# Side-chain swaps in an antibody Fv against a helix-turn-helix regulator

The target was a helix-turn-helix transcriptional regulator from Chitinophagaceae.

Target sequence: MVKSNSQRYYRDEQLLAFIGAKMKEIRLSKDISIGVLAKECKVDDSQISRMEHGKVNFSMSMLYRIAEVLKVAPRDLLPPL

Starting Fv, numbered sequentially along each chain: VH: EVQLVQSGAEVKKPGESLKISCKGSGYSFDRGDIHWVRQAPGQRLEWMGSIDLDTLVTAYNQKFKDRFVFSLDTSVSTAYLQISSLKAEDTAVYYCARTRGIVMVYWGQGTTVTVSS VL: DIQMTQSPSSVSASVGDRVTITCSASQGIYDFLNWYQQKPGKAPKLLIYHATKLESGVPSRFSGSGSGTDFTLTISSLQPEDFATYYCQYYLMNPKTFGGGTKLEIK

Predicted starting complex, target first:
Amino acid sequence: MVKSNSQRYYRDEQLLAFIGAKMKEIRLSKDISIGVLAKECKVDDSQISRMEHGKVNFSMSMLYRIAEVLKVAPRDLLPPL
Amino acid sequence: EVQLVQSGAEVKKPGESLKISCKGSGYSFDRGDIHWVRQAPGQRLEWMGSIDLDTLVTAYNQKFKDRFVFSLDTSVSTAYLQISSLKAEDTAVYYCARTRGIVMVYWGQGTTVTVSS
Amino acid sequence: DIQMTQSPSSVSASVGDRVTITCSASQGIYDFLNWYQQKPGKAPKLLIYHATKLESGVPSRFSGSGSGTDFTLTISSLQPEDFATYYCQYYLMNPKTFGGGTKLEIK
Repeated sequence: MVKSNSQRYYRDEQLLAFIGAKMKEIRLSKDISIGVLAKECKVDDSQISRMEHGKVNFSMSMLYRIAEVLKVAPRDLLPPL
Repeated sequence: EVQLVQSGAEVKKPGESLKISCKGSGYSFDRGDIHWVRQAPGQRLEWMGSIDLDTLVTAYNQKFKDRFVFSLDTSVSTAYLQISSLKAEDTAVYYCARTRGIVMVYWGQGTTVTVSS
Repeated sequence: DIQMTQSPSSVSASVGDRVTITCSASQGIYDFLNWYQQKPGKAPKLLIYHATKLESGVPSRFSGSGSGTDFTLTISSLQPEDFATYYCQYYLMNPKTFGGGTKLEIK
């Protein structure tokens, strides 16, 4: 009997979509290219694009780094409760 | 002033192809998205998809993924919608729209396409 | 995919009336909803974005409210130039979707 070692991290598609949309909106409002954000976050352009489309369940550390690069508070990327 | 000017009306027969242009001015053509929206006579607006002006990544509504191709020529600030193998049901007004942020704010005047025998 | 249900499909009202148009999403969409006005033969015009924010140059008699699943566009005092079709639009994830429209006719 093969025991599955895979565990799915909790994933909220609507939350990830909200965060991605806010990322994109703020980034564009500040005239920041995907390439600049990717470089500052040490990820590929495609990863930023995937984040902005809600495709990535990224870490809290990455959320804070994105907020730092965009010069907003981390809460500005999160939905109201 | 941001403006989008689309190519003129087309009258086509089934099986033909066409390419609609959407030329932008009054802004940098390297950020945000161009969206394509269709409206058949008397029908609601229908989102067809988008192209990201920074990455050139396209997203298609599943309904439109087969015969519809979005493209961009940044040297002339123009987005294109190509429709192949035209059908009578493709008769509609086709709009391009440019985002401010992620909101479709600036719309072209529309291109009326009529497909009939 | 998110379905947007818009009502009423049409409304007839007099100049000066208060008109409300509703839009319901099939699941929560936060405030990722726009309202557009479309006159015959013309492209849509943005009125309200992010559910409640009035677009620059749009008269203050237009307002939007709601969040989550239920949204309302209100015209506080109808003017002759307001006869048009009104669409709500969902835009958080793909596909973006429009409501079925509300045709506003002036008596």

All structures and binding outcomes described here were computational estimates, and none was measured.

## CDR-H2 and CDR-L2

The first variant, VH D52Y, was expected to reduce affinity. In CDR-H2, VH Asp52 had formed a salt bridge with target Lys24. The tyrosine instead lay against target Lys24 and Ile34 and hydrogen-bonded to target Glu52. Nearby, VH Arg31 lost contact with target Leu28, and VH Asp54 lost its hydrogen bond to the backbone of target Ile34. The ring's new contacts apparently did not make up for a missing charge pair and disturbed neighbours.

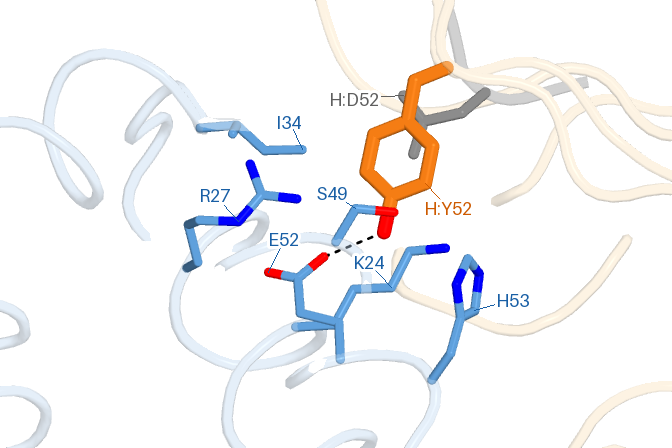
VH D52Y is shown with the old side chain in gray, the new one in orange, and target residues including Lys24, Ile34 and Glu52 in blue. Only one of the repeated predictions is pictured each time, with dashes for its possible hydrogen bonds; the text goes by what most predictions agree on, which may be fewer bonds.

The swap VH-distal in CDR-L2, VL H50S, was expected to leave affinity essentially unchanged. VL His50 had hydrogen-bonded to target Glu25, whereas the shorter serine made no lasting contact. That bond therefore seemed to contribute little, and the starting Fv remained the parent sequence.

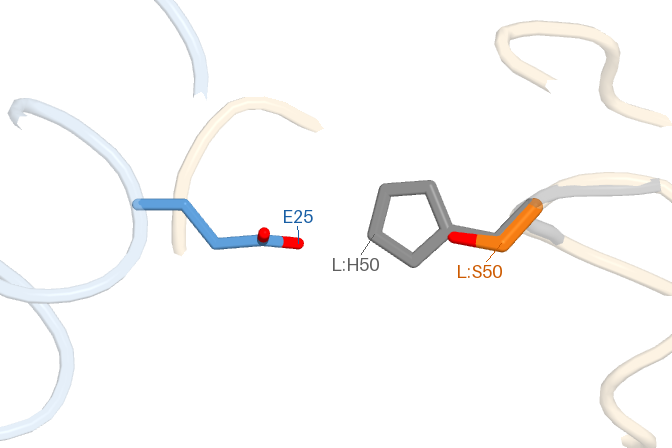
VL H50S is shown beside target Glu25.

VH D54E, in CDR-H2, was expected to enhance affinity. Like the aspartate, the glutamate formed a salt bridge with target Arg27 and a hydrogen bond to the backbone of target Ile34, but it also rested against target Ser33 and Ile34. Its extra methylene probably improved the fit while preserving the charge pair, even though VH Arg31 now lay close to the similarly charged target Arg27. This variant became the parent sequence.

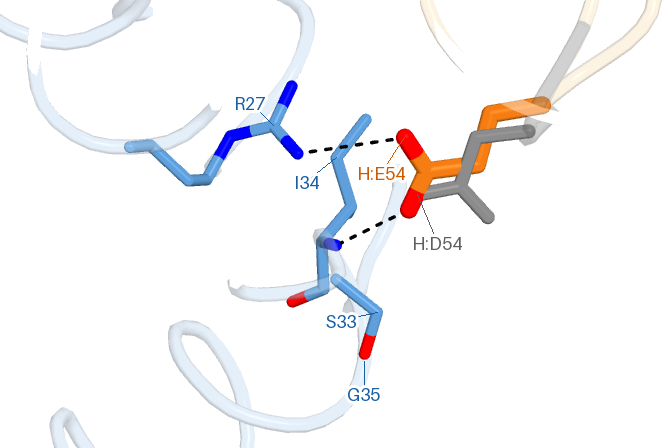
VH D54E is shown with target Arg27, Ser33, Ile34 and Gly35.

On this new background, VH D52Y was again expected to reduce affinity. The tyrosine touched target Lys24, Ile34 and His53 and hydrogen-bonded to target Arg27 and Glu52, but the aspartate's salt bridge to target Lys24 was gone. Both results suggested that complementing the lysine's charge mattered more here than covering additional surface, and VH Asp52 was retained.

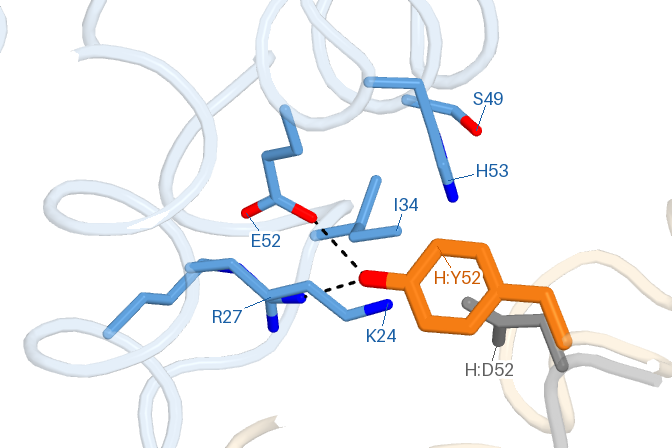
VH D52Y is shown among target Lys24, Arg27, Ile34, Glu52 and His53.

Enhanced affinity was expected for VH T55D/R100K. In CDR-H2, VH Thr55 had only grazed target Ile34, whereas the aspartate settled against target Ile34 and Ser49 and hydrogen-bonded to target Ser49 and His53. Neither arginine nor lysine at VH position 100, in CDR-H3, engaged the target consistently.

Elsewhere, VH Val57 met target His53, VL His50 leaned against target Glu25 and VL Leu92 reached target Phe18, while VH Glu54 lost contact with target Ser33. A carboxylate accepting hydrogen bonds from serine and histidine offered a plausible explanation, although this variant alone could not separate the swaps. Both were carried into the parent sequence.

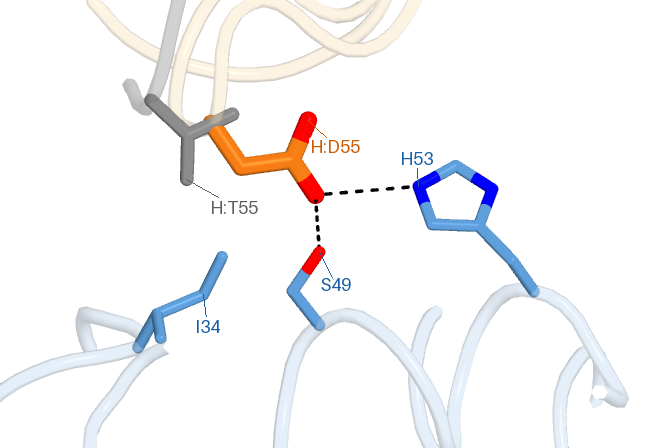
VH T55D is shown with target Ile34, Ser49 and His53.

## CDR-H1, CDR-H2 and CDR-L3

The variant VH R31H/D55T was expected to reduce affinity. In CDR-H1, VH Arg31 had stretched along target Leu28 and Ser33 and formed a salt bridge with target Asp31. Histidine removed the close approach to the positive charge of target Arg27, but offered only a hydrogen bond to target Asp31. The threonine meanwhile gave up the hydrogen bonds to target Ser49 and His53, and VL Met93 parted from target Glu13 and Gln14. Either swap could have been responsible, and neither was kept.

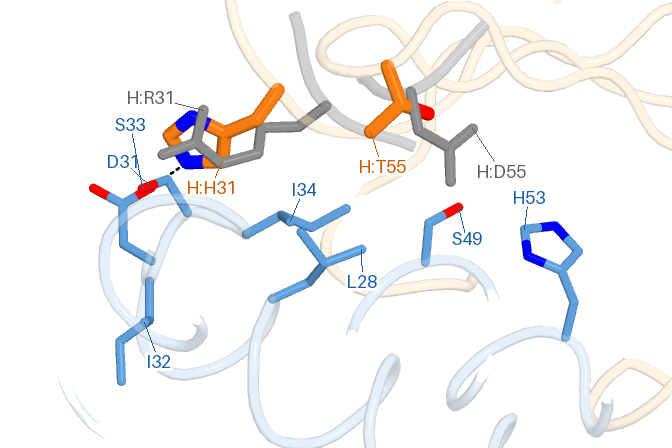
VH R31H/D55T is shown with target Leu28, Asp31, Ser33, Ile34, Ser49 and His53.

At the next position in CDR-H1, VH G32I was expected to enhance affinity. Its own contacts did not explain this, since the glycine had brushed target Leu28 and the isoleucine made no persistent contact. However, neighbouring VH Arg31 now fitted against target Asp31, hydrogen-bonded to its backbone and no longer approached target Arg27. Replacing a flexible glycine with a branched residue may have held the loop in a more useful shape. The swap joined the parent sequence.

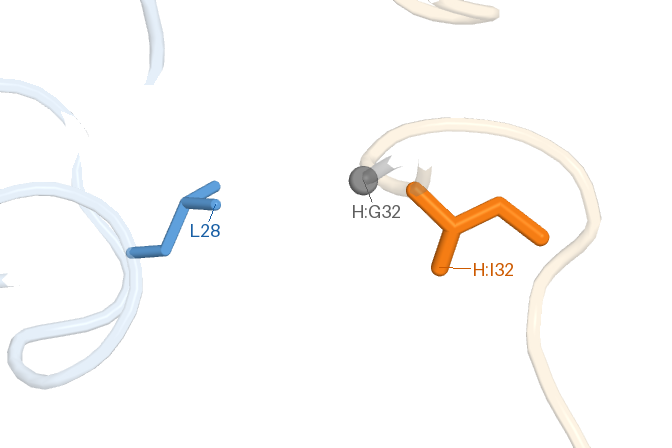
VH G32I is shown near target Leu28.

Combining VH D55T/VL L92Y was expected to reduce affinity greatly. The threonine again lacked the hydrogen bonds to target Ser49 and His53. In CDR-L3, VL Leu92 had sat against target Ala17 and Phe18; the tyrosine kept the Phe18 contact but exchanged Ala17 for target Gln14, to which it hydrogen-bonded. VH Arg31 also lost its close fit and backbone bond to target Asp31, and VH Val57 left target His53. With changes in both chains, the cost could not be assigned to either swap alone, and the parent sequence stood.

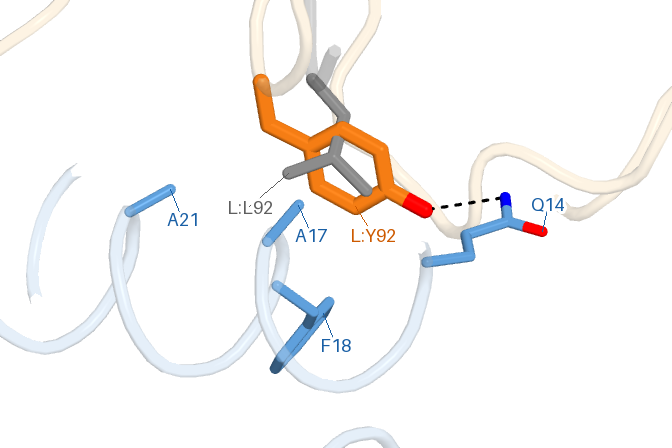
VL L92Y is shown with target Gln14, Ala17, Phe18 and Ala21.

For VH E54Y, a large reduction in affinity was expected. The tyrosine still touched target Ile34 and found a hydrogen bond to target Asp45, but it surrendered the glutamate's salt bridge to target Arg27 and its bond to the backbone of target Ile34. VH Asp55 lost contact with that isoleucine, and VH Arg31 loosened its hold on target Asp31. As at VH position 52, a neutral ring seemed a poor substitute for an acid facing a basic residue, so the glutamate stayed.

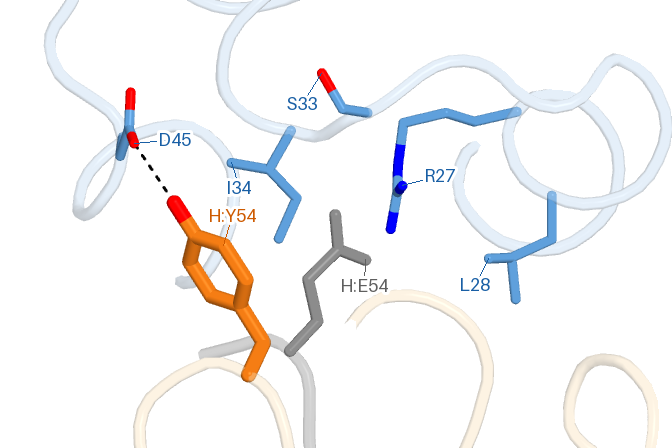
VH E54Y is shown with target Arg27, Ile34 and Asp45.

## CDR-L1 and the heavy-chain loops

In CDR-L1, VL Y30R was expected to reduce affinity sharply. VL Tyr30 had lain across target Gln14, Phe18 and Pro79, a partly nonpolar surface suited to an aromatic ring. Arginine merely skimmed target Asp12 and Pro79.

The effects extended across the interface. VH Asp52 gained contact and a hydrogen bond with target His53, and VL Leu92 reached target Gln14. However, VH Arg31 lost target Ser33 and its bond to the backbone of target Asp31, and VH Ile102 lost target Lys24. This rearrangement suggested that the tyrosine helped position the whole Fv, and it was retained.

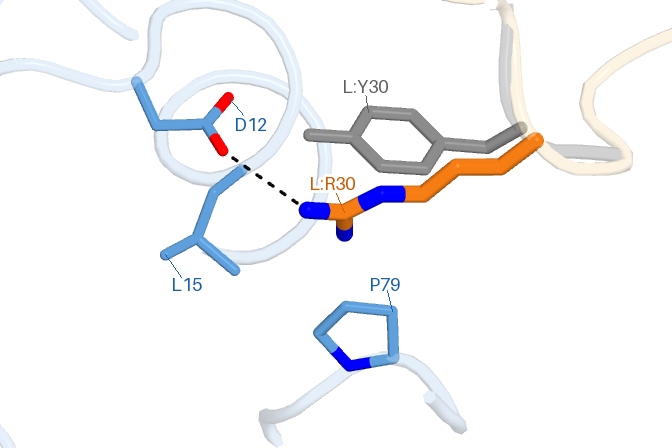
VL Y30R is shown with target Asp12, Leu15 and Pro79, with the old binder superimposed on the new pose.

The paired swaps VL Y30D/Y90F were expected to reduce affinity. The aspartate touched target Pro80 in place of the tyrosine's former partners, while VL position 90, in CDR-L3, had no stable contact before or after. VL Phe32 shifted from target Ala21 to Lys22, and VL Leu92 picked up both of those residues. The backbone of VL Gly28 lost its hydrogen bond to target Gln14, and VL His50 no longer rested against target Glu25. Removal of the ring at VL position 30 was the likelier cause, though it was not isolated. Neither swap was adopted.

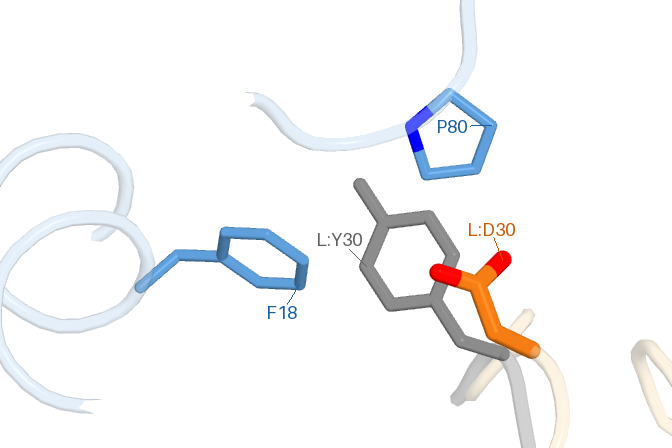
VL Y30D is shown with target Phe18 and Pro80, with the old binder overlaid on the new pose.

Made alone, VH D55T was expected to reduce affinity. Threonine kept only glancing contact with target Ile34 and Ser49, without the aspartate's hydrogen bonds. VH Val57 also lost target His53, and VL Leu92 lost target Phe18. Because VH Lys100 was still present, this variant showed that the aspartate had a predicted benefit of its own, and it stayed in the parent sequence. The loss was smaller than for VH D55T/VL L92Y, implying that the bulky tyrosine had added a penalty in that pair.

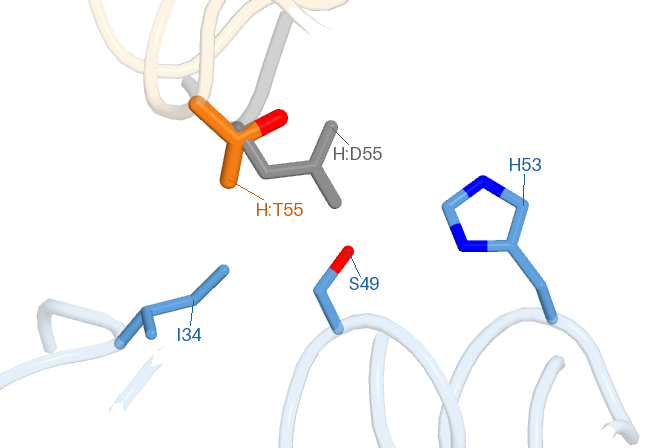
VH D55T is shown with target Ile34, Ser49 and His53.

VL Y30T was expected to reduce affinity substantially and was not carried forward. The threonine made only faint contact with target Pro80, giving up the tyrosine's contacts with target Gln14, Phe18 and Pro79, and VL His50 disengaged from target Glu25. Since threonine is neutral, an unwelcome charge could not be the whole explanation for the results at this position.

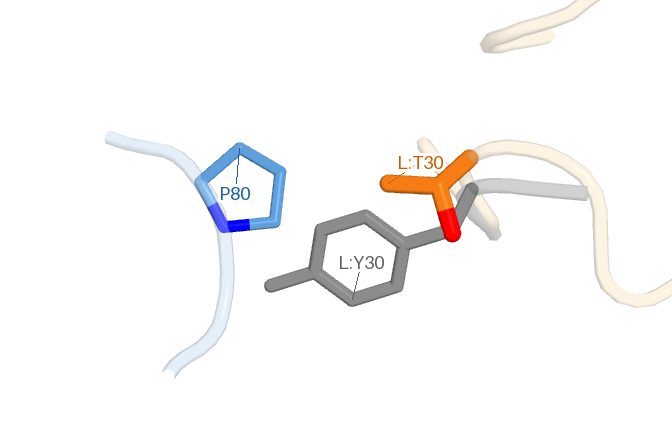
VL Y30T is shown near target Pro80, with the old binder aligned to the new pose.

With VH I32G/G101L, little change in affinity was expected. In CDR-H3, VH Gly101 had scarcely reached target Leu28, whereas leucine lay against target Glu25, Leu28 and Ser29. The restored VH Gly32 again brushed target Leu28, while VH Arg31 lost its close fit and backbone bond to target Asp31 and returned towards target Arg27. A gain from the leucine may have offset the loss of the isoleucine, but the leucine was never tested alone. The parent sequence was unchanged.

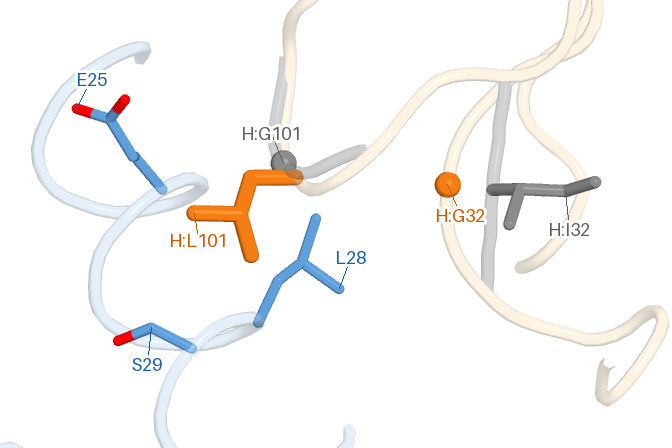
VH I32G/G101L is shown with target Glu25, Leu28 and Ser29.

## The surfaces around target Phe18 and His53

The CDR-L1 swap VL F32V was expected to leave affinity about the same. Phenylalanine had contacted target Phe18 and Ala21, and valine kept only the former. New contacts appeared between VH Asp52 and target His53 and between VL Tyr30 and target Leu15, and VL Tyr90 hydrogen-bonded to target Gln14. A smaller hydrophobic residue thus seemed sufficient, perhaps helped by these adjustments, but the parent sequence kept its phenylalanine.

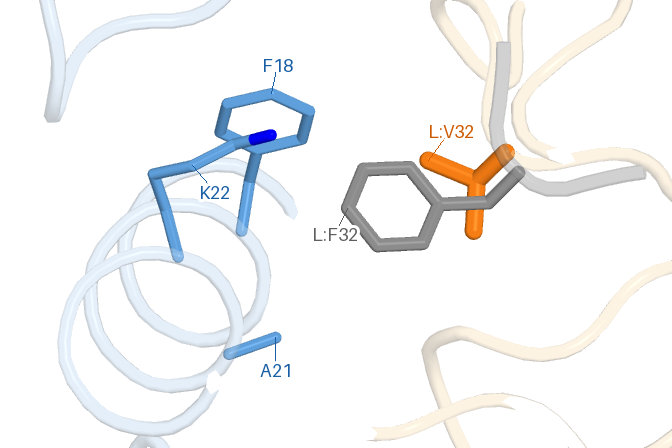
VL F32V is shown with target Phe18, Ala21 and Lys22.

Greatly reduced affinity was expected for VL Y30K. The lysine traded the tyrosine's contacts for a salt bridge with target Asp12, while VL Phe32 lost target Ala21 and VL His50 lost target Glu25. Even a new charge pair apparently could not replace a broad ring against target Phe18 and Pro79, a reading consistent with the arginine, aspartate and threonine variants. VL Tyr30 remained.

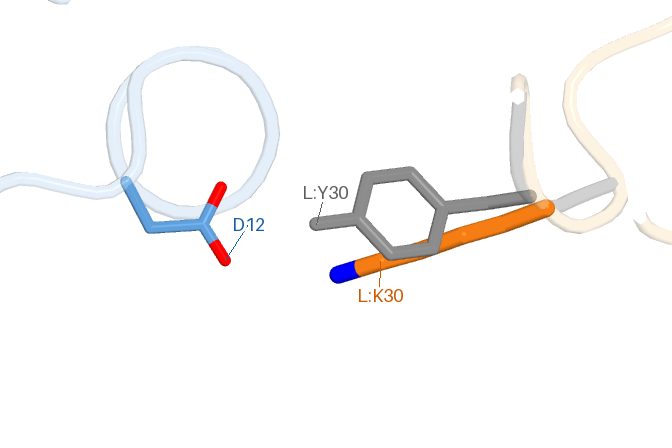
VL Y30K is shown beside target Asp12, with the old binder superimposed on the new pose.

In CDR-L3, VL L92E was expected to reduce affinity. Glutamate preserved the leucine's contacts with target Ala17 and Phe18 and added hydrogen bonds to target Gln14 and the backbone of target Phe18, so the contacts alone did not account for the loss. Stripping water from a carboxylate beside these nonpolar residues may have cost more than the bonds returned. The leucine was kept.

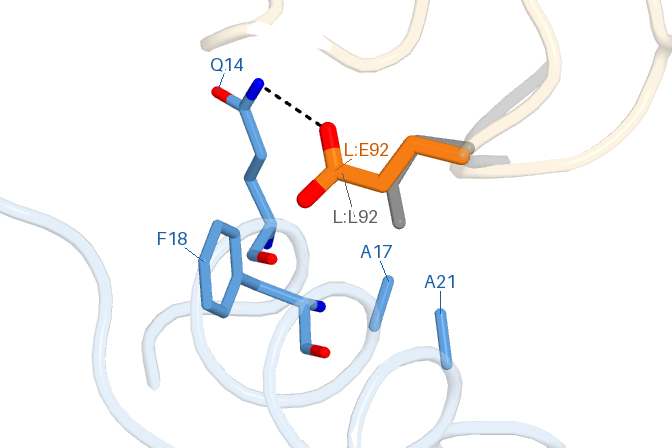
VL L92E is shown with target Gln14, Ala17, Phe18 and Ala21.

The CDR-H2 variant VH D55N was expected to reduce affinity. Asparagine still touched target Ile34 and hydrogen-bonded to target Ser49, but it lacked the aspartate's snug contact with that serine and its bond to target His53. VH Val57 also lost contact with the histidine. Because asparagine is nearly the same size as aspartate, this result, together with the threonine variant, pointed to the carboxylate itself as the useful feature. The swap was not retained.

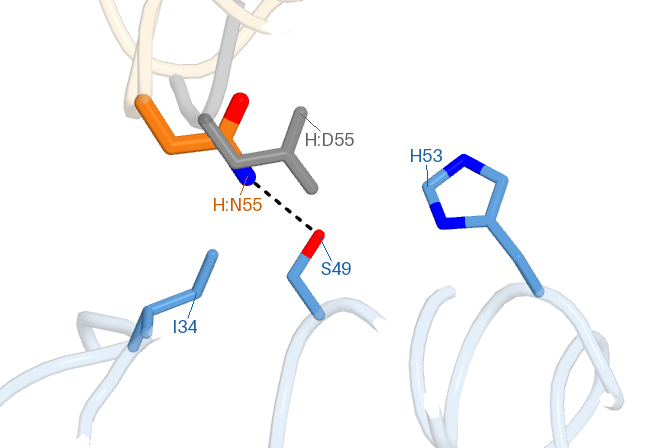
VH D55N is shown with target Ile34, Ser49 and His53.

## The interface as a whole

The best design carried VH G32I/D54E/T55D/R100K with an unchanged VL. Together, these swaps were expected to enhance affinity greatly over the starting Fv.

Final sequence: VH: EVQLVQSGAEVKKPGESLKISCKGSGYSFDRIDIHWVRQAPGQRLEWMGSIDLEDLVTAYNQKFKDRFVFSLDTSVSTAYLQISSLKAEDTAVYYCARTKGIVMVYWGQGTTVTVSS VL: DIQMTQSPSSVSASVGDRVTITCSASQGIYDFLNWYQQKPGKAPKLLIYHATKLESGVPSRFSGSGSGTDFTLTISSLQPEDFATYYCQYYLMNPKTFGGGTKLEIK

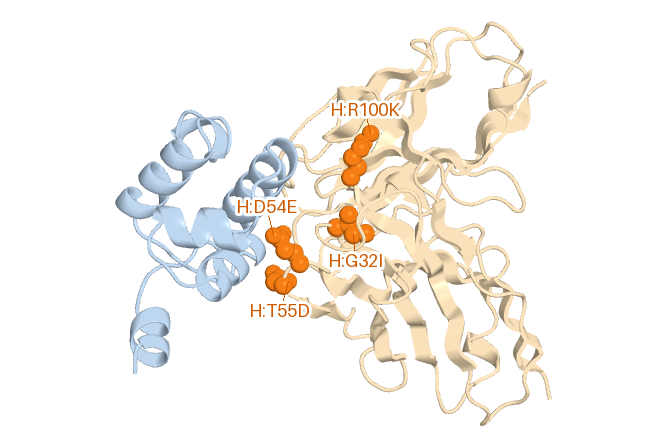
The whole final complex is shown with the target in pale blue, the binder in pale orange and the side chains that differ from the start as orange spheres.

The predictions favoured an acidic CDR-H2, with VH Asp52 paired with target Lys24, VH Glu54 reaching target Arg27 and the Ile34 backbone, and VH Asp55 bonded to target Ser49 and His53. In CDR-H1 they preferred isoleucine to glycine at VH position 32, possibly because it helped VH Arg31 engage target Asp31. VH Asp33 and Ile102 also met target Lys24 but were never varied, and no separate benefit was established for VH Lys100.

On the light chain, the predictions favoured covering the surface around target Phe18 with the aromatic VL Tyr30 and the nonpolar VL Leu92. VL position 32 tolerated valine, and VL position 50 tolerated serine. The changes to avoid were tyrosine at VH position 52 or 54, threonine or asparagine at VH position 55, charged or small polar residues at VL position 30, and glutamate or probably tyrosine at VL position 92. New hydrogen bonds did not improve predicted affinity when they came at the expense of the CDR-H2 charge pairs or this nonpolar fit.